Reshaping a minibinder against a flavin reductase

An arginine on a loop of the target, a flavin reductase from Eubacteriales, met both the first helix and the tail of a 75-residue minibinder. All structures and outcomes described here were computed by modelling the complex, and none was measured.

Target sequence: MSLKKVEFNRYLKDAVEQLPKGAFLCTKDGDKENVMAVGWGAFGSMWGRPLAMIAVRPSRYSRELIDKTGVFTLSIPFNQSQKDTLNFCGSYSGREKDKFAEPSLIKGKGQTLDLPVIENCQLFYECRVITKQEFTPEKLDTAIKEMYYPHDDYHIVYYAEILDSYILEDDYLK

Starting binder: MNMALVEAFLDEFADEEYKYALEIMFNLAKKKGHEEAVEKIAKVLAEDGDDPEKVRELMIELIEKYGDEYLNALM

Predicted structure:
Amino acid sequence: MSLKKVEFNRYLKDAVEQLPKGAFLCTKDGDKENVMAVGWGAFGSMWGRPLAMIAVRPSRYSRELIDKTGVFTLSIPFNQSQKDTLNFCGSYSGREKDKFAEPSLIKGKGQTLDLPVIENCQLFYECRVITKQEFTPEKLDTAIKEMYYPHDDYHIVYYAEILDSYILEDDYLK
Amino acid sequence: MNMALVEAFLDEFADEEYKYALEIMFNLAKKKGHEEAVEKIAKVLAEDGDDPEKVRELMIELIEKYGDEYLNALM
Repeated sequence: MSLKKVEFNRYLKDAVEQLPKGAFLCTKDGDKENVMAVGWGAFGSMWGRPLAMIAVRPSRYSRELIDKTGVFTLSIPFNQSQKDTLNFCGSYSGREKDKFAEPSLIKGKGQTLDLPVIENCQLFYECRVITKQEFTPEKLDTAIKEMYYPHDDYHIVYYAEILDSYILEDDYLK
Repeated sequence: MNMALVEAFLDEFADEEYKYALEIMFNLAKKKGHEEAVEKIAKVLAEDGDDPEKVRELMIELIEKYGDEYLNALM
């Protein structure tokens, strides 16, 4: 399997199309590793840097790890949309589950940051947080607030520099 | 549907957060006119809203039936 370093914007159309369907966000603090799905965000340029912006609710477990370490990876799964439905029975241990024990997630290692990636994805960004911003609820569009924030928990938007971007060359072109 | 993404997402929740997430799905179902979903969500919230396993089970059912839009609404 061959990783190929690319400019952050080379496959950005594909990244933006997949994002609302989900991407894997990985974090690590010492021996504590985590993965979650994110789907609210943007890509662009600020401060002369390629940027990934992701929104994460304060209640999410990964938020604590991002705040402490200031780094994360995004693994973007282009070929995963056709998996069969899984049956769930009796498991809801949530935040204490070892998510990397899930057989459909193949844990890999970042090329630049000491962080996990999900190796069975096709596009990867390794990111370092520059700043974060919380919404001012009084300024938020009323329909958005009513729809997505009935119990508060307003997203934190992380503005992160993309330090590394690469594809899984043999799998991406498919 | 990428169920690995769904599991990675739902496993972020503390037990009490499942009820709140299902309420967001409730808002989405009402906006979209998904009447069967509205009825199922209302029943689970009323009868089993504090049971994380039952709420999570319904959330997965809704994501499977109505697709990525229901997952995205929770993100």

That arginine was the target's Arg60, with nonpolar strand residues such as Phe24, Met36 and Ala37 nearby. Each variant of the binder was compared with the baseline, the best design so far, and its mutations were carried forward only if it scored above that baseline.

The first variant put glutamine in place of Pro52, a helix 4 residue that only grazed the target's Tyr92. Predicted affinity was essentially unchanged. Gln52 found no lasting partner, suggesting that this position lay too far out to matter much.

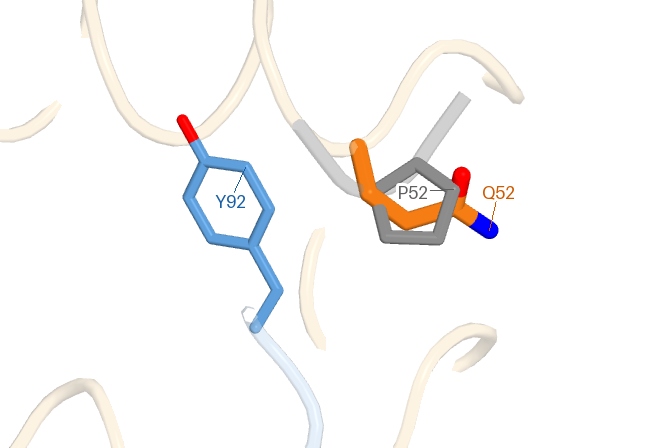
Glutamine in place of Pro52 near Tyr92, with the old side chain gray, the new one orange and the target's residues blue. Throughout, dashed lines are the polar contacts of just the one model drawn; the description keeps to bonds found in a majority of the models.

Next came glutamate in place of Asn27 and lysine in place of Ala73. Asn27, on helix 2, had hydrogen-bonded to the backbone of the target's Glu146 and Met147, while Ala73 brushed its Trp40, Arg57 and Tyr148. The calculation disfavored the pair. Lys73 reached the target's Met147 and Tyr148, but Glu27 lost hold. An amide can donate hydrogen bonds to backbone carbonyls and a carboxylate cannot, a plausible cause, although neither mutation was tested alone.

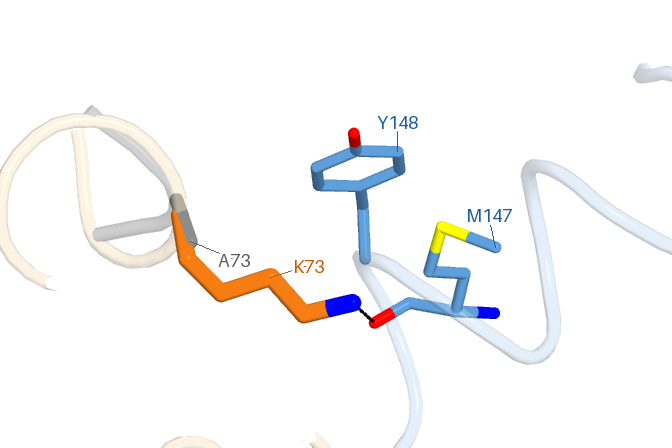
Lysine in place of Ala73, with the target's Met147 and Tyr148.

Leucine was tried in place of Met75, the terminal residue, which lay against the target's Val38, Gly39 and Trp40. The variant scored level with the baseline. Leu75 leaned on the target's Ala37 instead and kept a backbone hydrogen bond to its His155, so another nonpolar side chain apparently served equally well.

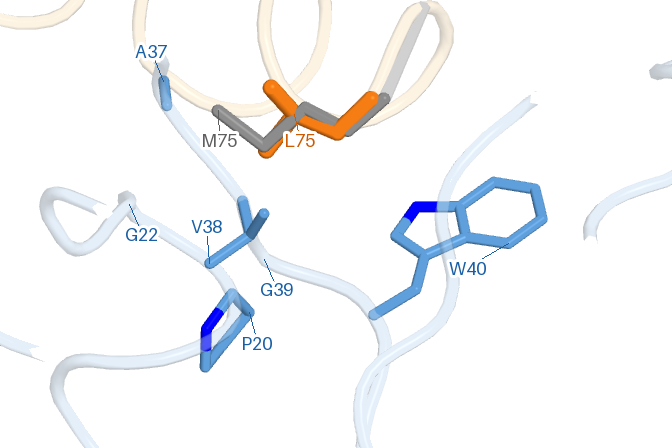
Leucine in place of Met75, with the target's Ala37, Val38, Gly39 and Trp40.

Another variant combined aspartate in place of Glu12 with lysine in place of Ile24. Glu12, on helix 1, had hydrogen-bonded to the target's Asn34, Tyr61 and Ser62 and formed a salt bridge with its Lys99. Ile24 had rested on the target's Tyr148 and Pro150. Together the mutations were expected neither to help nor to hurt. Asp12 preserved those polar links, suggesting that the carboxylate mattered more than its reach. Lys24 kept only Pro150 and approached the target's similarly charged Arg57.

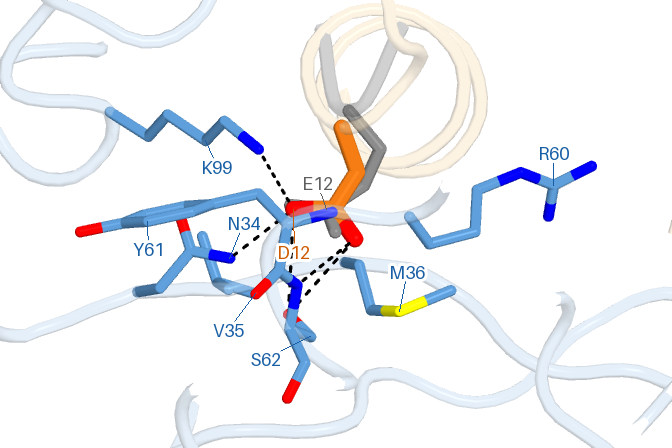
Aspartate in place of Glu12, with the target's Asn34, Tyr61, Ser62 and Lys99.

Glutamate in place of Tyr20 altered a helix 2 residue that rested against the target's His151. The calculation showed no real preference. Glu20 still touched the histidine, so the contact did not seem to require a ring.

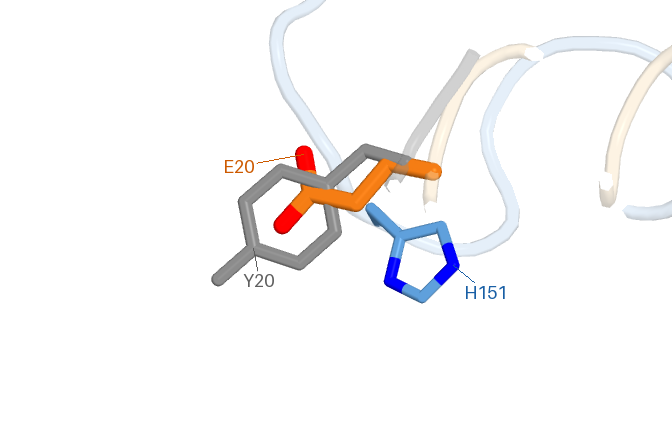
Glutamate in place of Tyr20, beside the target's His151.

Tryptophan in place of Tyr20 set a larger ring at the same spot. This too left predicted affinity about where it was. Trp20 met His151 and reached nothing new, consistent with a permissive position at the rim.

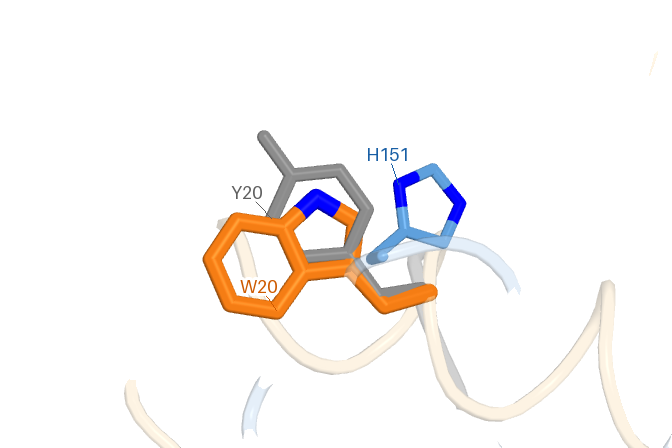
Tryptophan in place of Tyr20, beside the target's His151.

Glutamate in place of Ala21 was then paired with tyrosine in place of Asp68. Ala21, on helix 2, had no regular partner, and Asp68, on helix 5, lay against the target's Lys21. Predicted affinity increased, and both mutations entered the baseline. The binder's Glu21 formed a salt bridge with the target's Arg60, while Tyr68 kept the contact with Lys21. Charge pairing could have helped, as could a ring lying along the lysine's hydrocarbon stem, but this variant could not separate them.

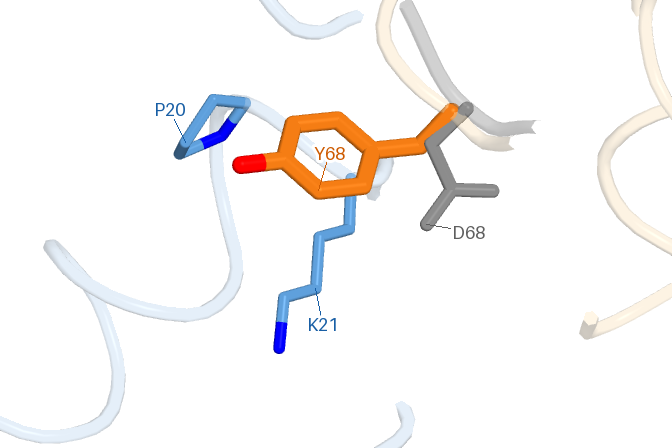
Tyrosine in place of Asp68, with the target's Pro20 and Lys21.

Tyrosine in place of Asn72 changed a helix 5 residue that hydrogen-bonded to the target's Trp40 and the backbone of its Pro20. The variant scored below the baseline. The binder shifted, and Tyr72 lost the side-chain hydrogen bonds and settled on the target's Lys21, which Tyr68 no longer touched. The compact amide probably fitted a polar niche that the ring could not.

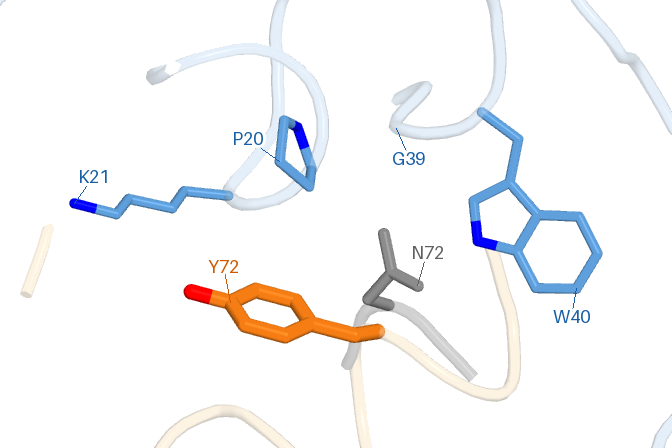
Tyrosine in place of Asn72, with the target's Pro20, Lys21 and Trp40.

Tryptophan went in place of Glu53, a helix 4 residue with no persistent contact in the current baseline. The calculation favored it, and it was kept. Trp53 lay against the target's Phe88 and Cys89, where its broad ring may have covered nonpolar surface that glutamate had left open.

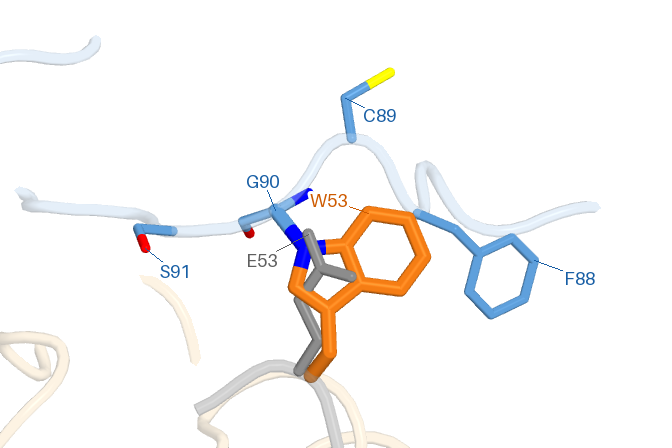
Tryptophan in place of Glu53, with the target's Phe88 and Cys89.

Asparagine in place of Leu5 came with tyrosine in place of Phe13. Leu5, on helix 1, had nestled among the target's Gly22, Ala23, Phe24, Ala37 and Pro77, while Phe13, in the following loop, leaned on its Arg60. The combination was expected to hurt. The binder moved, taking Asn5 over to the target's Phe88, while Tyr13 stayed on Arg60 and added a hydrogen bond. Putting a polar amide in a hydrophobic patch was the likelier cause, though it was not isolated.

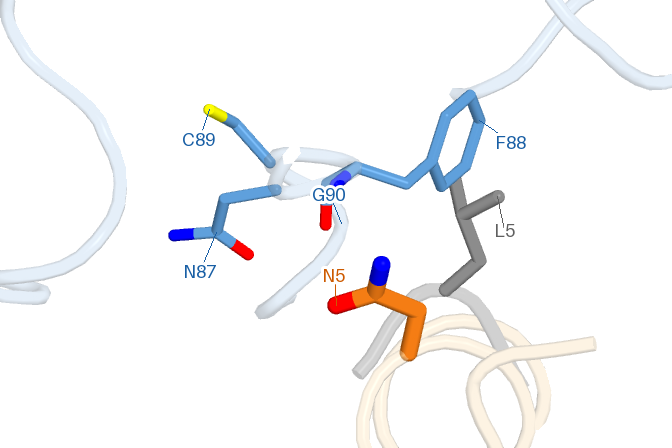
Asparagine in place of Leu5, with the old binder overlaid on the new pose and the target's Phe88 and Cys89 shown.

Arginine in place of Glu21 reversed a binder charge that sat near both the target's Arg60 and its Asp153. Predicted affinity held about steady. Arg21 paired with Asp153 while approaching the target's positive Arg57 and Arg60, and the binder's Glu17 took up a salt bridge with Arg60. This mixed neighborhood apparently accepted either sign, so the earlier gain could not simply be credited to a negative charge here.

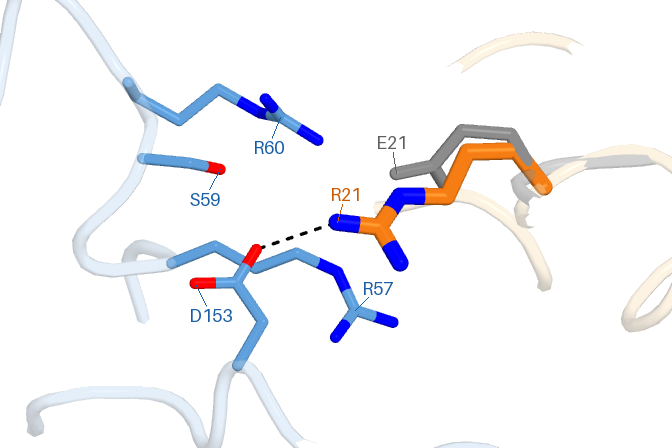
Arginine in place of Glu21, with the target's Arg57, Arg60 and Asp153.

Glutamate in place of Trp53, a reversion, accompanied isoleucine in place of Met75. Trp53 had touched the target's Phe88 and Cys89, and Met75 its Val38, Gly39 and Trp40. The variant scored on a par with the baseline, which retained Trp53 and Met75. Ile75 kept the methionine's contacts, and Glu53 met the target's Tyr92, as did the binder's Asp15 and Tyr18. Those contacts or the isoleucine may have offset the missing ring, which did not appear indispensable.

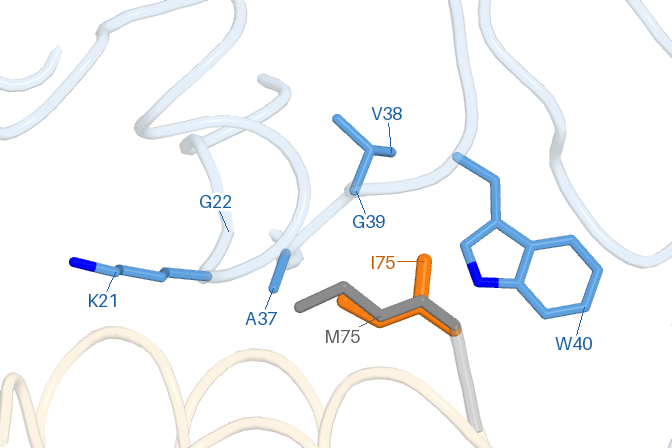
Isoleucine in place of Met75, with the target's Val38, Gly39 and Trp40.

Lysine in place of Phe9 removed a helix 1 ring that pressed against the target's Met36, Ala37 and Arg60. The calculation was largely indifferent. Lys9 kept only the Ala37 contact and brought a positive charge near Arg60, so the ring had probably offered little net benefit.

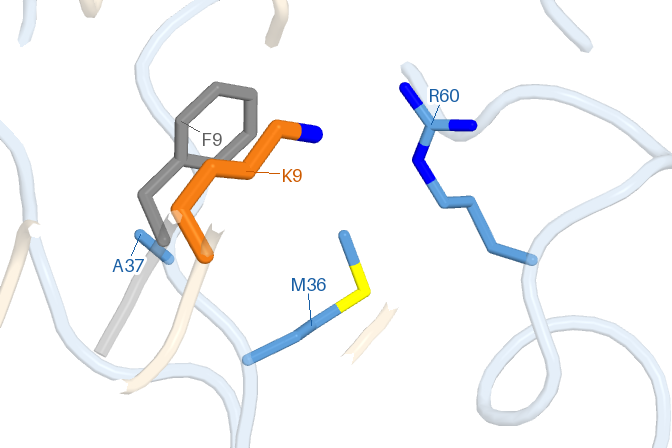
Lysine in place of Phe9, with the target's Met36, Ala37 and Arg60.

Alanine in place of Phe9 cut the same side chain down to a methyl group. It was expected to help, and it joined the baseline. Ala9 hardly reached the target's Ala37, but the binder's Ala8 now rested on that residue, and Trp53 touched the target's Tyr92. Removing bulk may have let helix 1 seat more comfortably, which neither phenylalanine nor lysine would have allowed.

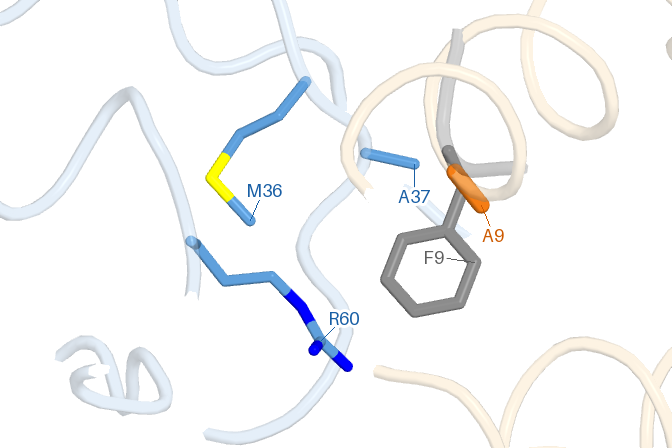
Alanine in place of Phe9, with the target's Met36, Ala37 and Arg60.

Arginine in place of Ala4 lengthened a helix 1 residue that touched the target's Phe24. Predicted affinity scarcely moved. Arg4 extended to the target's Leu86, Ser104 and Leu105 and hydrogen-bonded to the Ser104 backbone. The cost of ordering a long, flexible side chain may have cancelled these gains.

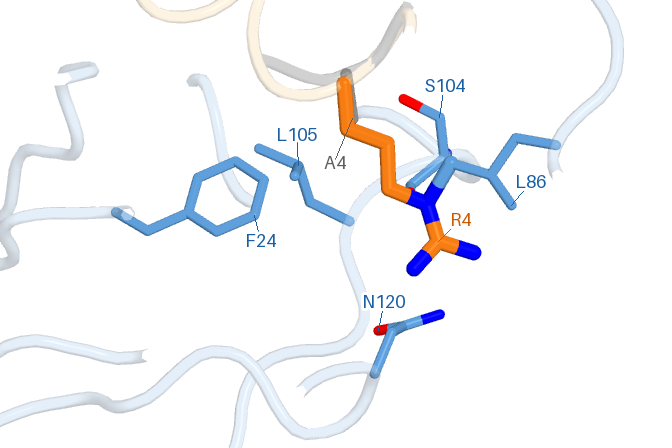
Arginine in place of Ala4, with the target's Phe24, Leu86, Ser104 and Leu105.

Glycine in place of Ala9 removed the methyl group that skimmed the target's Ala37. Predicted affinity decreased. Gly9 made no stable contact, the binder changed position, and its Ala4 and Leu5 lost contacts along the target's Gly22 to Phe24. Glycine tends to loosen helices, whereas alanine, lysine and phenylalanine all support them better, so this position seemed to need helical stability as well as small size.

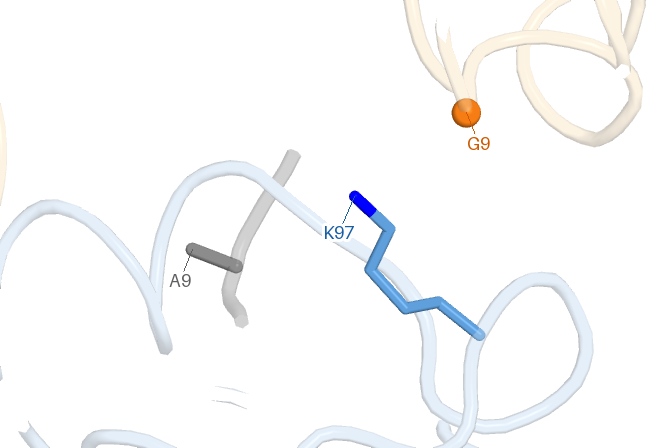
Glycine in place of Ala9, with the old binder overlaid on the new pose and the target's Lys97 shown.

Glutamine in place of Asp11 neutralized a helix 1 residue that formed a salt bridge with the target's Lys97 and touched its Lys99. The variant scored much like the baseline. Gln11 gave up the bridge but stayed on Lys99, hydrogen-bonding to it through the binder's backbone. The charge pair was probably worth little or easily replaced.

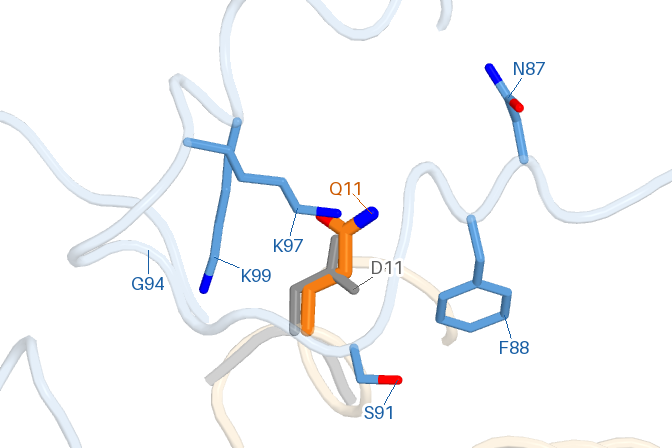
Glutamine in place of Asp11, with the target's Lys97 and Lys99.

Aspartate in place of Glu17 shortened a helix 2 residue that by then only brushed the target's Ser59 and Arg95. The calculation neither favored nor disfavored it. Asp17 stayed at the fringe of Ser59, with apparently little to gain or lose.

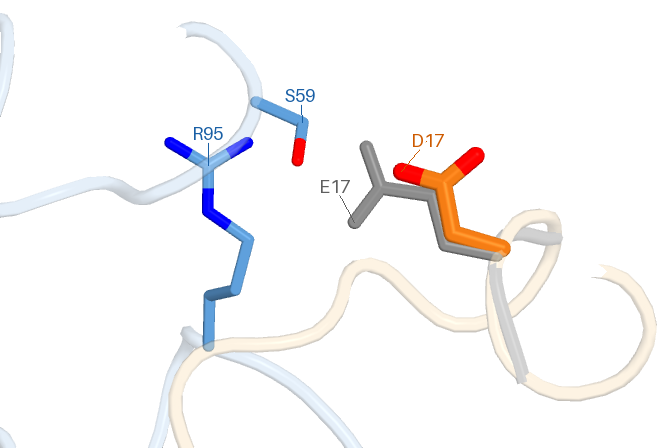
Aspartate in place of Glu17, with the target's Ser59 and Arg95.

The best design overall carried alanine in place of Phe9, glutamate in place of Ala21, tryptophan in place of Glu53 and tyrosine in place of Asp68. It scored far above the starting binder, and its interface was predicted with confidence.

Final binder: MNMALVEAALDEFADEEYKYELEIMFNLAKKKGHEEAVEKIAKVLAEDGDDPWKVRELMIELIEKYGYEYLNALM

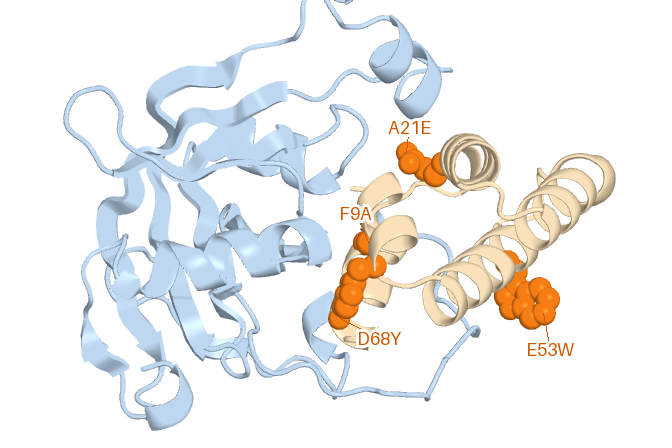
The final complex, with the target pale blue, the binder pale orange and the side chains that differ from the start as orange spheres.

For this target, the predictions favored a first helix with nonpolar Leu5 against the target's Gly22 to Phe24, a small, helix-forming alanine at position 9, and a carboxylate at position 12 facing the target's Asn34, Ser62 and Lys99. They favored keeping the binder's Asn27 and Asn72, whose amides bonded to the target's backbone, and accepted any of the nonpolar residues tried at position 75. Tryptophan at position 53, near the target's Phe88 and Tyr92, was favored though not essential, while Glu21 and Tyr68 earned their place only as a pair. Binder positions 4, 11, 17, 20 and 52 tolerated the substitutions tried. The calculations argued against glycine at position 9 and a bulky ring at 72 and, less certainly because each came with a second mutation, against a polar residue at 5 or an acid at 27.